Substitutions in a nanobody against bacterial single-stranded DNA-binding protein

The target is a bacterial single-stranded DNA-binding protein: MGLNRVILTGNLTADPELRYTQTGQARTRFNIAVDRQYRDREGKLQRETTFVPIVVWGPQAESCANYLQKGRMVAVDGRLRIDTFETQEGERRKVVEVVAQRVEFLGPRPEGVEAEEEPIERPGPEPEPEPEEEIPF

The starting nanobody, numbered sequentially along its chain, is: QWQLVESGGGLVQAGGSLRLSCTASGFSRPINLMGWYRQTAGNEREWVAFISSLGTTDYADSVKGRFTISRDNAKNTVYLQMNSLKPEDTAVYYCAAKRDGEKGGDMYWGQGTPVTVSS

The two are predicted to dock like this:
Amino acid sequence: MGLNRVILTGNLTADPELRYTQTGQARTRFNIAVDRQYRDREGKLQRETTFVPIVVWGPQAESCANYLQKGRMVAVDGRLRIDTFETQEGERRKVVEVVAQRVEFLGPRPEGVEAEEEPIERPGPEPEPEPEEEIPF
Amino acid sequence: QWQLVESGGGLVQAGGSLRLSCTASGFSRPINLMGWYRQTAGNEREWVAFISSLGTTDYADSVKGRFTISRDNAKNTVYLQMNSLKPEDTAVYYCAAKRDGEKGGDMYWGQGTPVTVSS
């Protein structure tokens, strides 16, 4: 028995897709963009985005489909599932999915509400000291 | 006694569309991955697309935006909608399936369905 736990936060890249199995079990799928911010060895601020497919089952799937939409931030606590498709020549294609045990909805709705007027470029948190001290660390 | 039966191939003019389907039967365990490969004469098989039982998809760069894979788990059937076809898409298209990823999971192949895109 091993431990399999993945905890992520990120923003939906599109509206969730809800479907039901033949037995009536709800399933919702969506992708989240998970951003990482760091300084490179020259002290310059960099960003990296990873897109992660999320699958949610049951009543929580219905909640996700009803309340989430493109752009909304969530926290996902789930398990990693990986499988492999292999060619005759041994070339492999991996399928990576996170099956959520829990999805928490974060942040305000993107609409009608002081919709974070782009709080964005307004000062990233980069502790950007006037960086001349590029000891990137 | 398992089977993967493809259908939908044929001759179509460039710019046209075709829809391939592949139905799996006779498998003793659930099929996790289904997908499509294609092969032109004298070349190795090329991956085209796959879809998991949970609905996750991916596509080769050469077909992204033109081809769409979908799946009906209740019928064990996978579909490939091919739009904006080009002569370069001419190939024999093979359905592929894989049971779970545990030890001993095997890739299973259909017989292939030819697609010819004429200019």

The structures and binding effects described here may be plausible, but all are computed and none is measured.

The first mutant changes leucine 54 to arginine in the nanobody's CDR2, where the leucine lies against the target's Val55, Trp57, Arg81 and Glu97. The substitution is predicted to weaken binding greatly. No reliable model of the complex emerges, perhaps because arginine brings a charge onto a partly hydrophobic patch beside the positive Arg81.

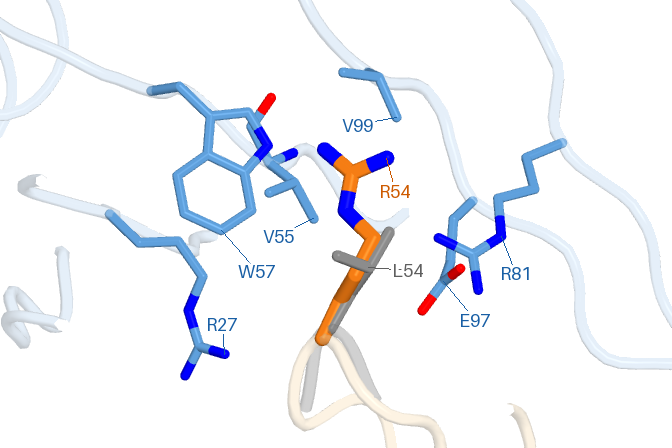
Leucine 54 (old side chain, gray) to arginine (new, orange), overlaid on the earlier pose, with target Val55, Trp57, Arg81 and Glu97 in blue. Here and below, any dashes link polar atoms that lie close in one sampled model; the description keeps to bonds found in a majority of the models.

Phenylalanine 50 to serine alters a CDR2 residue that touches target Phe85 and Val95. This mutant scores far below the starting design, and its placement on the target is uncertain. A small polar side chain probably leaves these hydrophobic residues poorly covered.

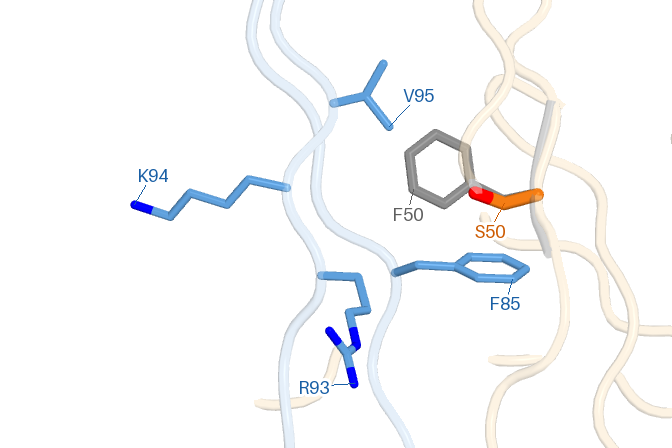
Phenylalanine 50 to serine on the earlier pose, near target Phe85 and Val95.

Next comes threonine 56 to tyrosine, also in CDR2. The threonine rests against target Val95 and Glu97 and hydrogen bonds to the latter. The mutant is predicted to bind much worse. It has no dependable pose, and the ring may simply be too large for the site.

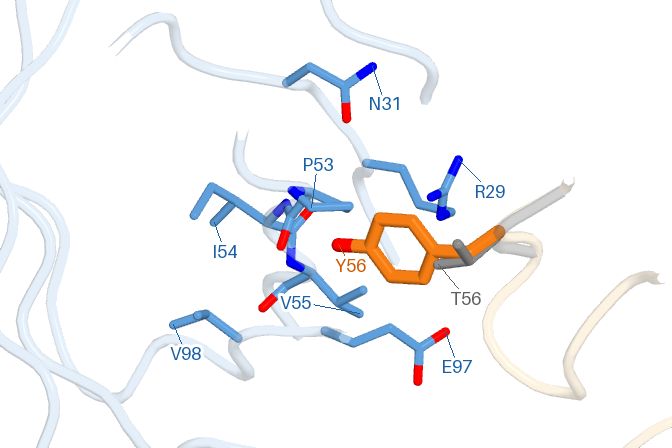
Threonine 56 to tyrosine on the earlier pose, near target Arg29, Pro53 and Glu97.

Leucine 54 to glycine removes the side chain that meets target Val55, Trp57, Arg81 and Glu97. The change is predicted to be harmful, though less so than arginine. The binding geometry is unclear, but the comparison suggests that leaving this patch bare costs less than placing a positive charge on it.

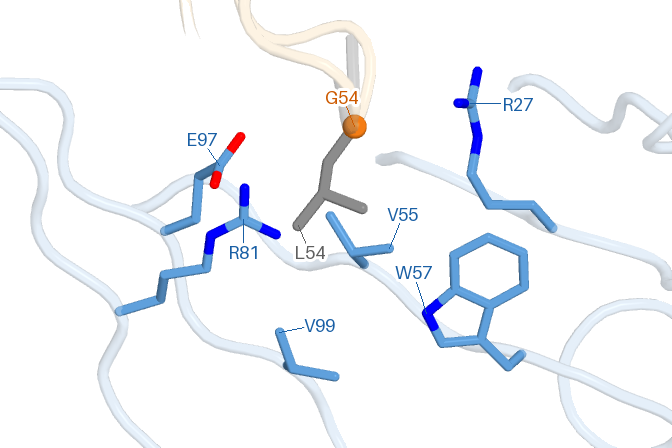
Leucine 54 to glycine on the earlier pose, with target Val55, Trp57, Arg81 and Glu97.

In CDR3, lysine 98 to leucine replaces a residue that forms a salt bridge with target Asp83 and touches Thr84 and Phe85. Predicted binding weakens sharply, and the nanobody cannot be placed with confidence. Leucine cannot pair with the aspartate, which is a likely cause.

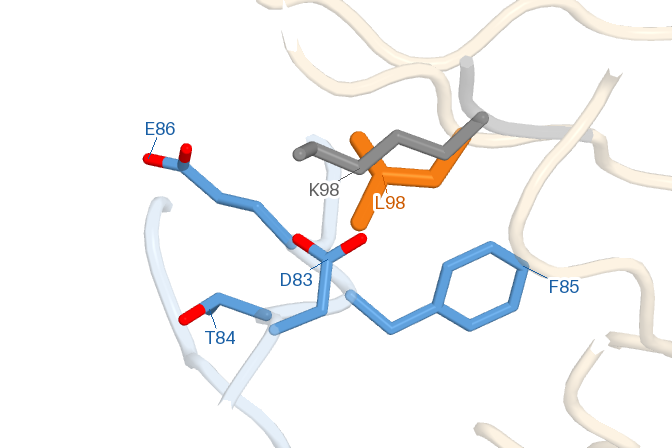
Lysine 98 to leucine on the earlier pose, beside target Asp83, Thr84 and Phe85.

Arginine 99 to leucine changes the neighboring CDR3 residue, which has no consistent contact with the target. The mutant is predicted to bind better and becomes the best design so far, so Leu99 is carried forward. The nanobody shifts on the target, yet the leucine only grazes target Asp83. Its contacts do not explain the gain.

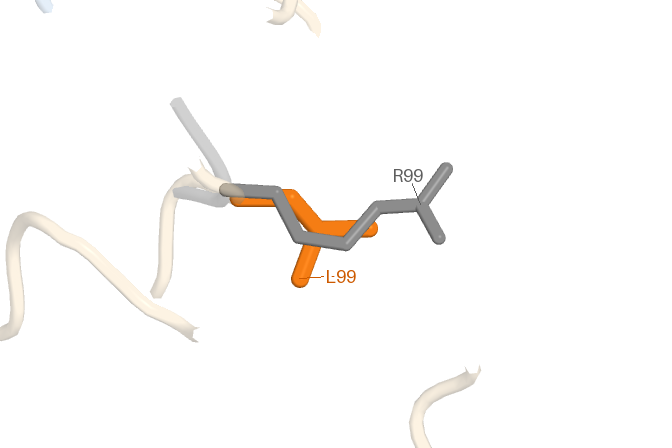
Arginine 99 to leucine, with the old binder overlaid on the new pose and no target residue near enough to draw.

On this background, glycine 104 to proline alters another CDR3 residue without a steady partner. The substitution is predicted to be beneficial and is kept. Pro104 lies against target Thr84, and its backbone hydrogen bonds to that of Glu86. Elsewhere, the nanobody's Tyr37 leaves target Phe85, and its Lys98 loses a hydrogen bond to the Thr84 backbone. Proline restricts backbone motion and may hold the loop in a shape that suits the target strand.

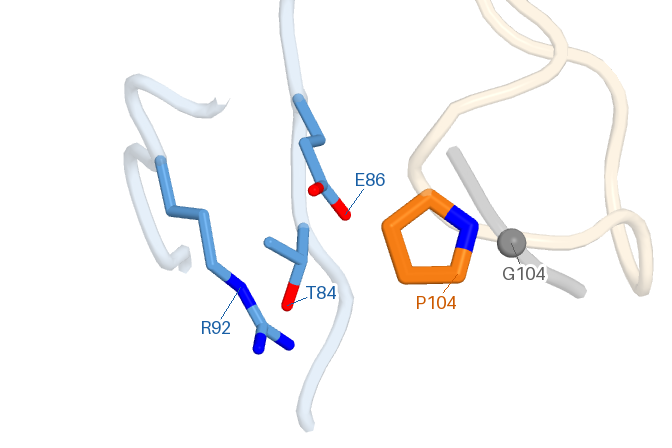
Glycine 104 to proline, with the old binder overlaid on the new pose, near target Thr84, Glu86 and Arg92.

Threonine 56 to tryptophan replaces a side chain that still touches target Val95 and hydrogen bonds to Glu97. The mutant scores far below the best design so far and yields no trustworthy pose. As with tyrosine, a bulky ring probably crowds the site and sacrifices the threonine's hydrogen bond.

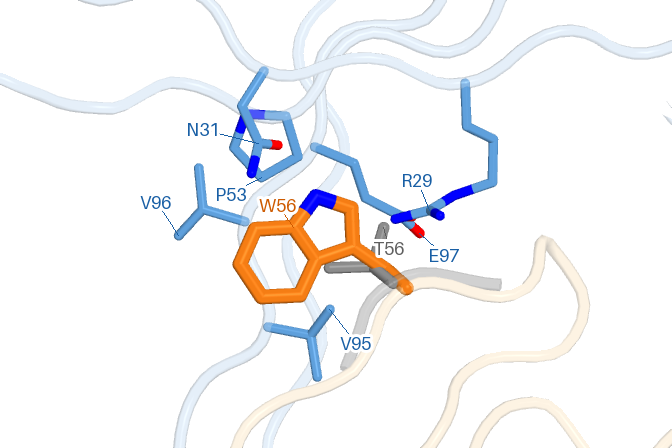
Threonine 56 to tryptophan on the earlier pose, near target Pro53, Val95 and Glu97.

Methionine 107 to tyrosine changes a CDR3 residue lying against target Phe85 and Glu86. The substitution is predicted to be neutral, and methionine stays. In a shifted pose, the tyrosine still touches Phe85 and hydrogen bonds to the Glu86 backbone. However, the nanobody's Pro104 loses its own bond to that backbone, and its Tyr37 leaves target Thr87. Gains and losses seem to cancel.

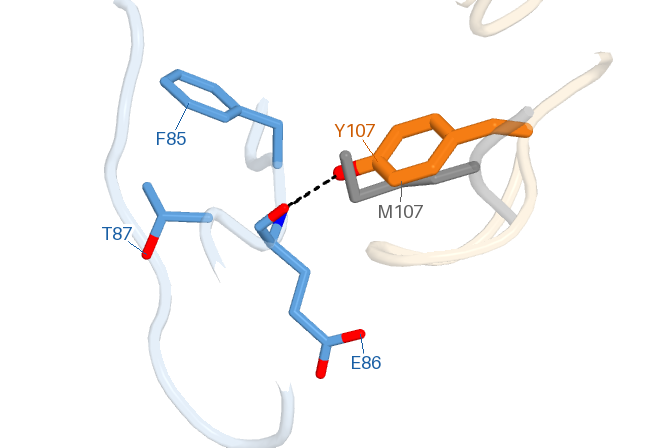
Methionine 107 to tyrosine beside target Phe85, Glu86 and Thr87.

Phenylalanine 50 to isoleucine replaces a ring that now contacts target Phe85, Arg93, Lys94 and Val95. This is predicted to strengthen binding greatly, and Ile50 joins Leu99 and Pro104 in the best design so far. Isoleucine touches only Phe85 and Val95, but the nanobody's Tyr37 regains Phe85 and its Met107 reaches target Thr87. Taken with the serine result, this suggests that the site needs a hydrophobic side chain, and that a compact one lets its neighbors settle closer.

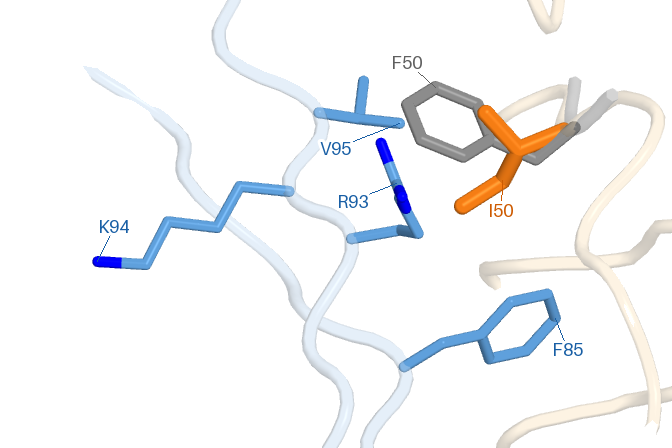
Phenylalanine 50 to isoleucine, with target Phe85, Arg93, Lys94 and Val95.

In CDR1, leucine 33 to valine shortens a side chain that meets target Asp83, Thr84, Phe85 and Val95. The change is predicted to be strongly deleterious. Valine keeps the other partners but misses Thr84, while the nanobody's Ala96 and Met107 lose target Phe85 and Thr87, respectively. Leucine's extra reach appears to support the surrounding packing.

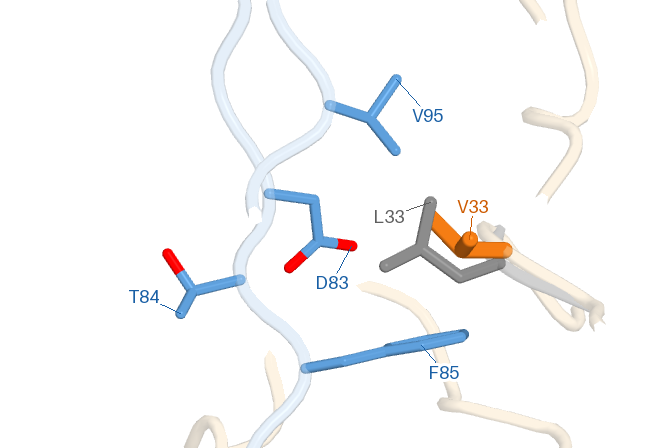
Leucine 33 to valine, with target Asp83, Thr84, Phe85 and Val95.

Asparagine 32 to tryptophan alters the adjacent CDR1 residue, which hydrogen bonds to target Arg81 and Asp83. Much weaker binding is predicted, with no well-defined complex. An amide can both accept a hydrogen bond from arginine and donate one to aspartate, a role the large indole presumably cannot fill.

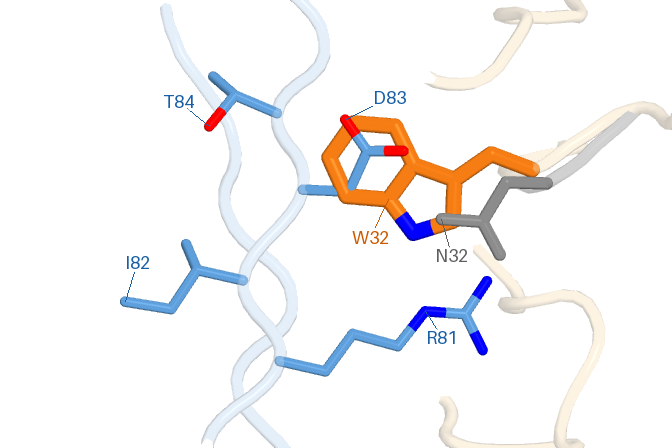
Asparagine 32 to tryptophan on the earlier pose, near target Arg81 and Asp83.

Lysine 98 to arginine exchanges the residue that lies along target Phe85 and forms a salt bridge with Asp83. The mutant is predicted to bind far worse. Arginine retains the bridge and hydrogen bonds to the target's Thr84 backbone, but the pose moves. The nanobody's Leu33, Tyr37 and Glu44 lose target Thr84, Phe85 and Glu89, respectively, and new contacts from its Tyr37 and Trp47 apparently fail to compensate. With leucine also disfavored, both the charge and the shape of lysine seem to matter.

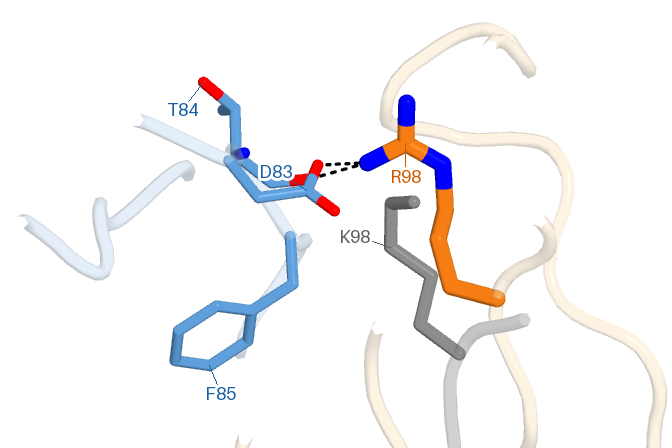
Lysine 98 to arginine beside target Asp83, Thr84 and Phe85.

Glycine 55 to aspartate adds a side chain where the CDR2 backbone hydrogen bonds to target Arg29. The substitution is predicted to be harmless but no help, and is not kept. Aspartate forms salt bridges with target Arg19 and Arg27, and the nanobody's Ile50 gains contact with target Arg93. Losing the Arg29 bond and stripping water from the charged groups may offset these gains.

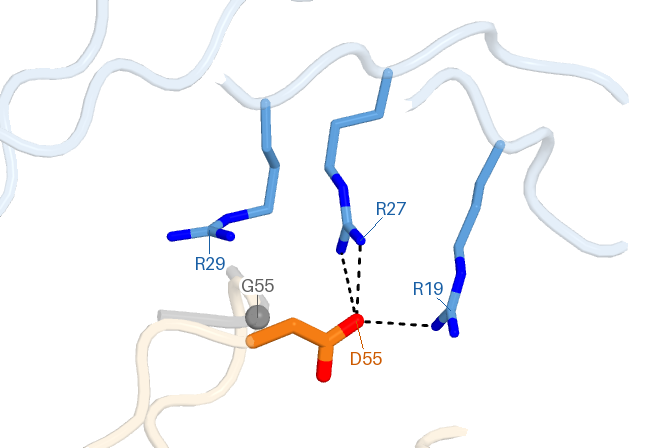
Glycine 55 to aspartate, with target Arg19, Arg27 and Arg29.

Serine 52 to tyrosine replaces a CDR2 residue that hydrogen bonds to target Glu97. This mutant scores far below the best design so far, and how it would sit on the target is unresolved. Tyrosine also has a hydroxyl, but carries it on a long ring that probably does not fit.

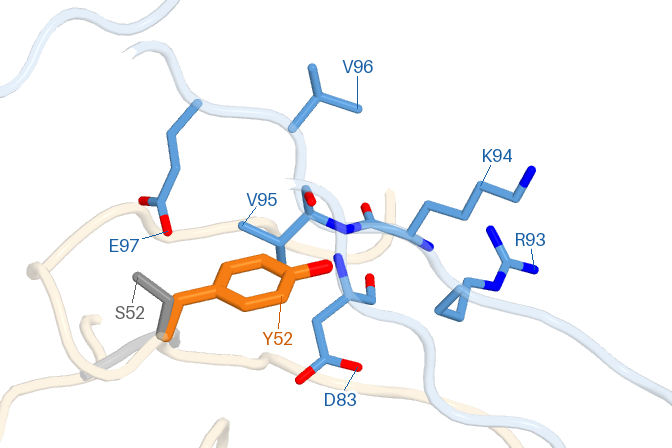
Serine 52 to tyrosine on the earlier pose, near target Val95 and Glu97.

Leucine 54 to lysine changes the residue that covers target Val55, Trp57, Arg81 and Glu97, and whose backbone now hydrogen bonds to Arg27. The substitution is predicted to be very harmful. No convincing pose is found, but the parallel with arginine suggests that this patch favors nonpolar packing over positive charge.

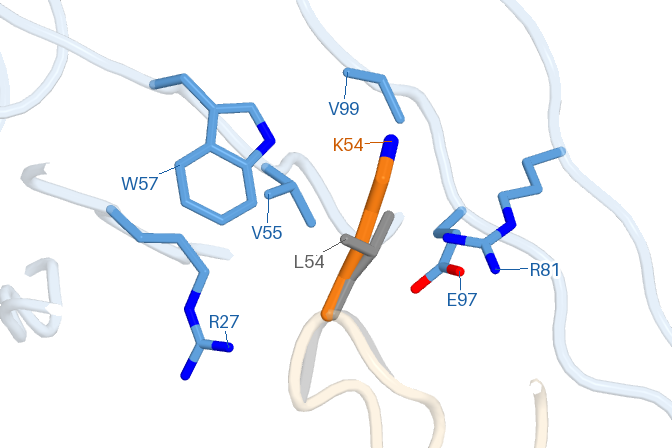
Leucine 54 to lysine on the earlier pose, with target Arg27, Val55, Trp57, Arg81 and Glu97.

Asparagine 32 to glutamate puts a charge in place of the amide that links target Arg81 and Asp83. It is predicted to weaken binding severely. Glutamate forms a salt bridge with Arg81 but also presses against the negative Asp83. The pose shifts, with the same gains and losses elsewhere as for arginine at position 98. Repulsion from the aspartate probably outweighs the new bridge.

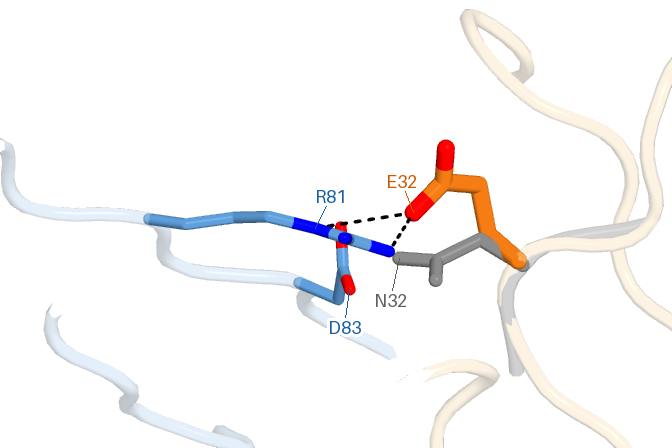
Asparagine 32 to glutamate beside target Arg81 and Asp83.

The best design overall combines phenylalanine 50 to isoleucine, arginine 99 to leucine and glycine 104 to proline. It is predicted to bind far better than the start, and its interface is modelled with confidence. Its sequence is: QWQLVESGGGLVQAGGSLRLSCTASGFSRPINLMGWYRQTAGNEREWVAIISSLGTTDYADSVKGRFTISRDNAKNTVYLQMNSLKPEDTAVYYCAAKLDGEKPGDMYWGQGTPVTVSS

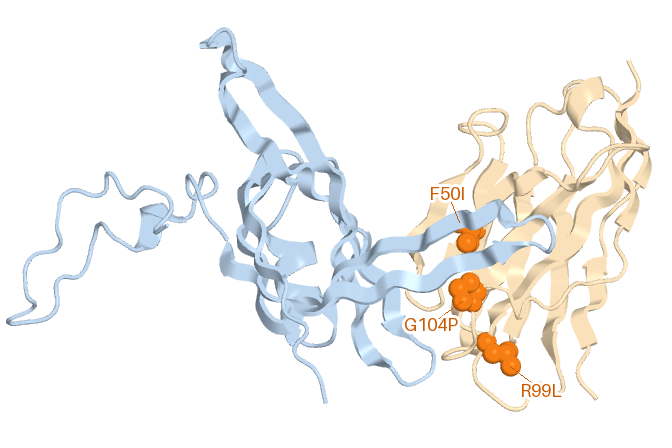
The whole final complex, with the target pale blue, the nanobody pale orange and the side chains that differ from the start as orange spheres.

For this target, the predictions favor closely fitted hydrophobic side chains over its strands. The binder's Leu33 and Ile50 cover target Phe85 and Val95, and its Leu54 covers Val55 and Trp57. The binder's Tyr37, Ala96 and Met107 also surround Phe85, with tyrosine tolerated at 107. In CDR3, proline is favored at 104, where the backbone pairs with target Glu86, and leucine at 99, for reasons the contacts leave open.

The target's charged residues are best met by precisely sized polar partners: a neutral asparagine at binder position 32 for Arg81 and Asp83, lysine at 98 for Asp83, and small hydroxyl side chains at 52 and 56 for Glu97. The predictions disfavor large rings at 32, 52 and 56, negative charge at 32, valine at 33, serine at 50, glycine or positive charge at 54, and leucine or arginine at 98. New salt bridges bring no predicted gain at either 32 or 55, so an added contact should be weighed against the packing and hydrogen bonds it displaces.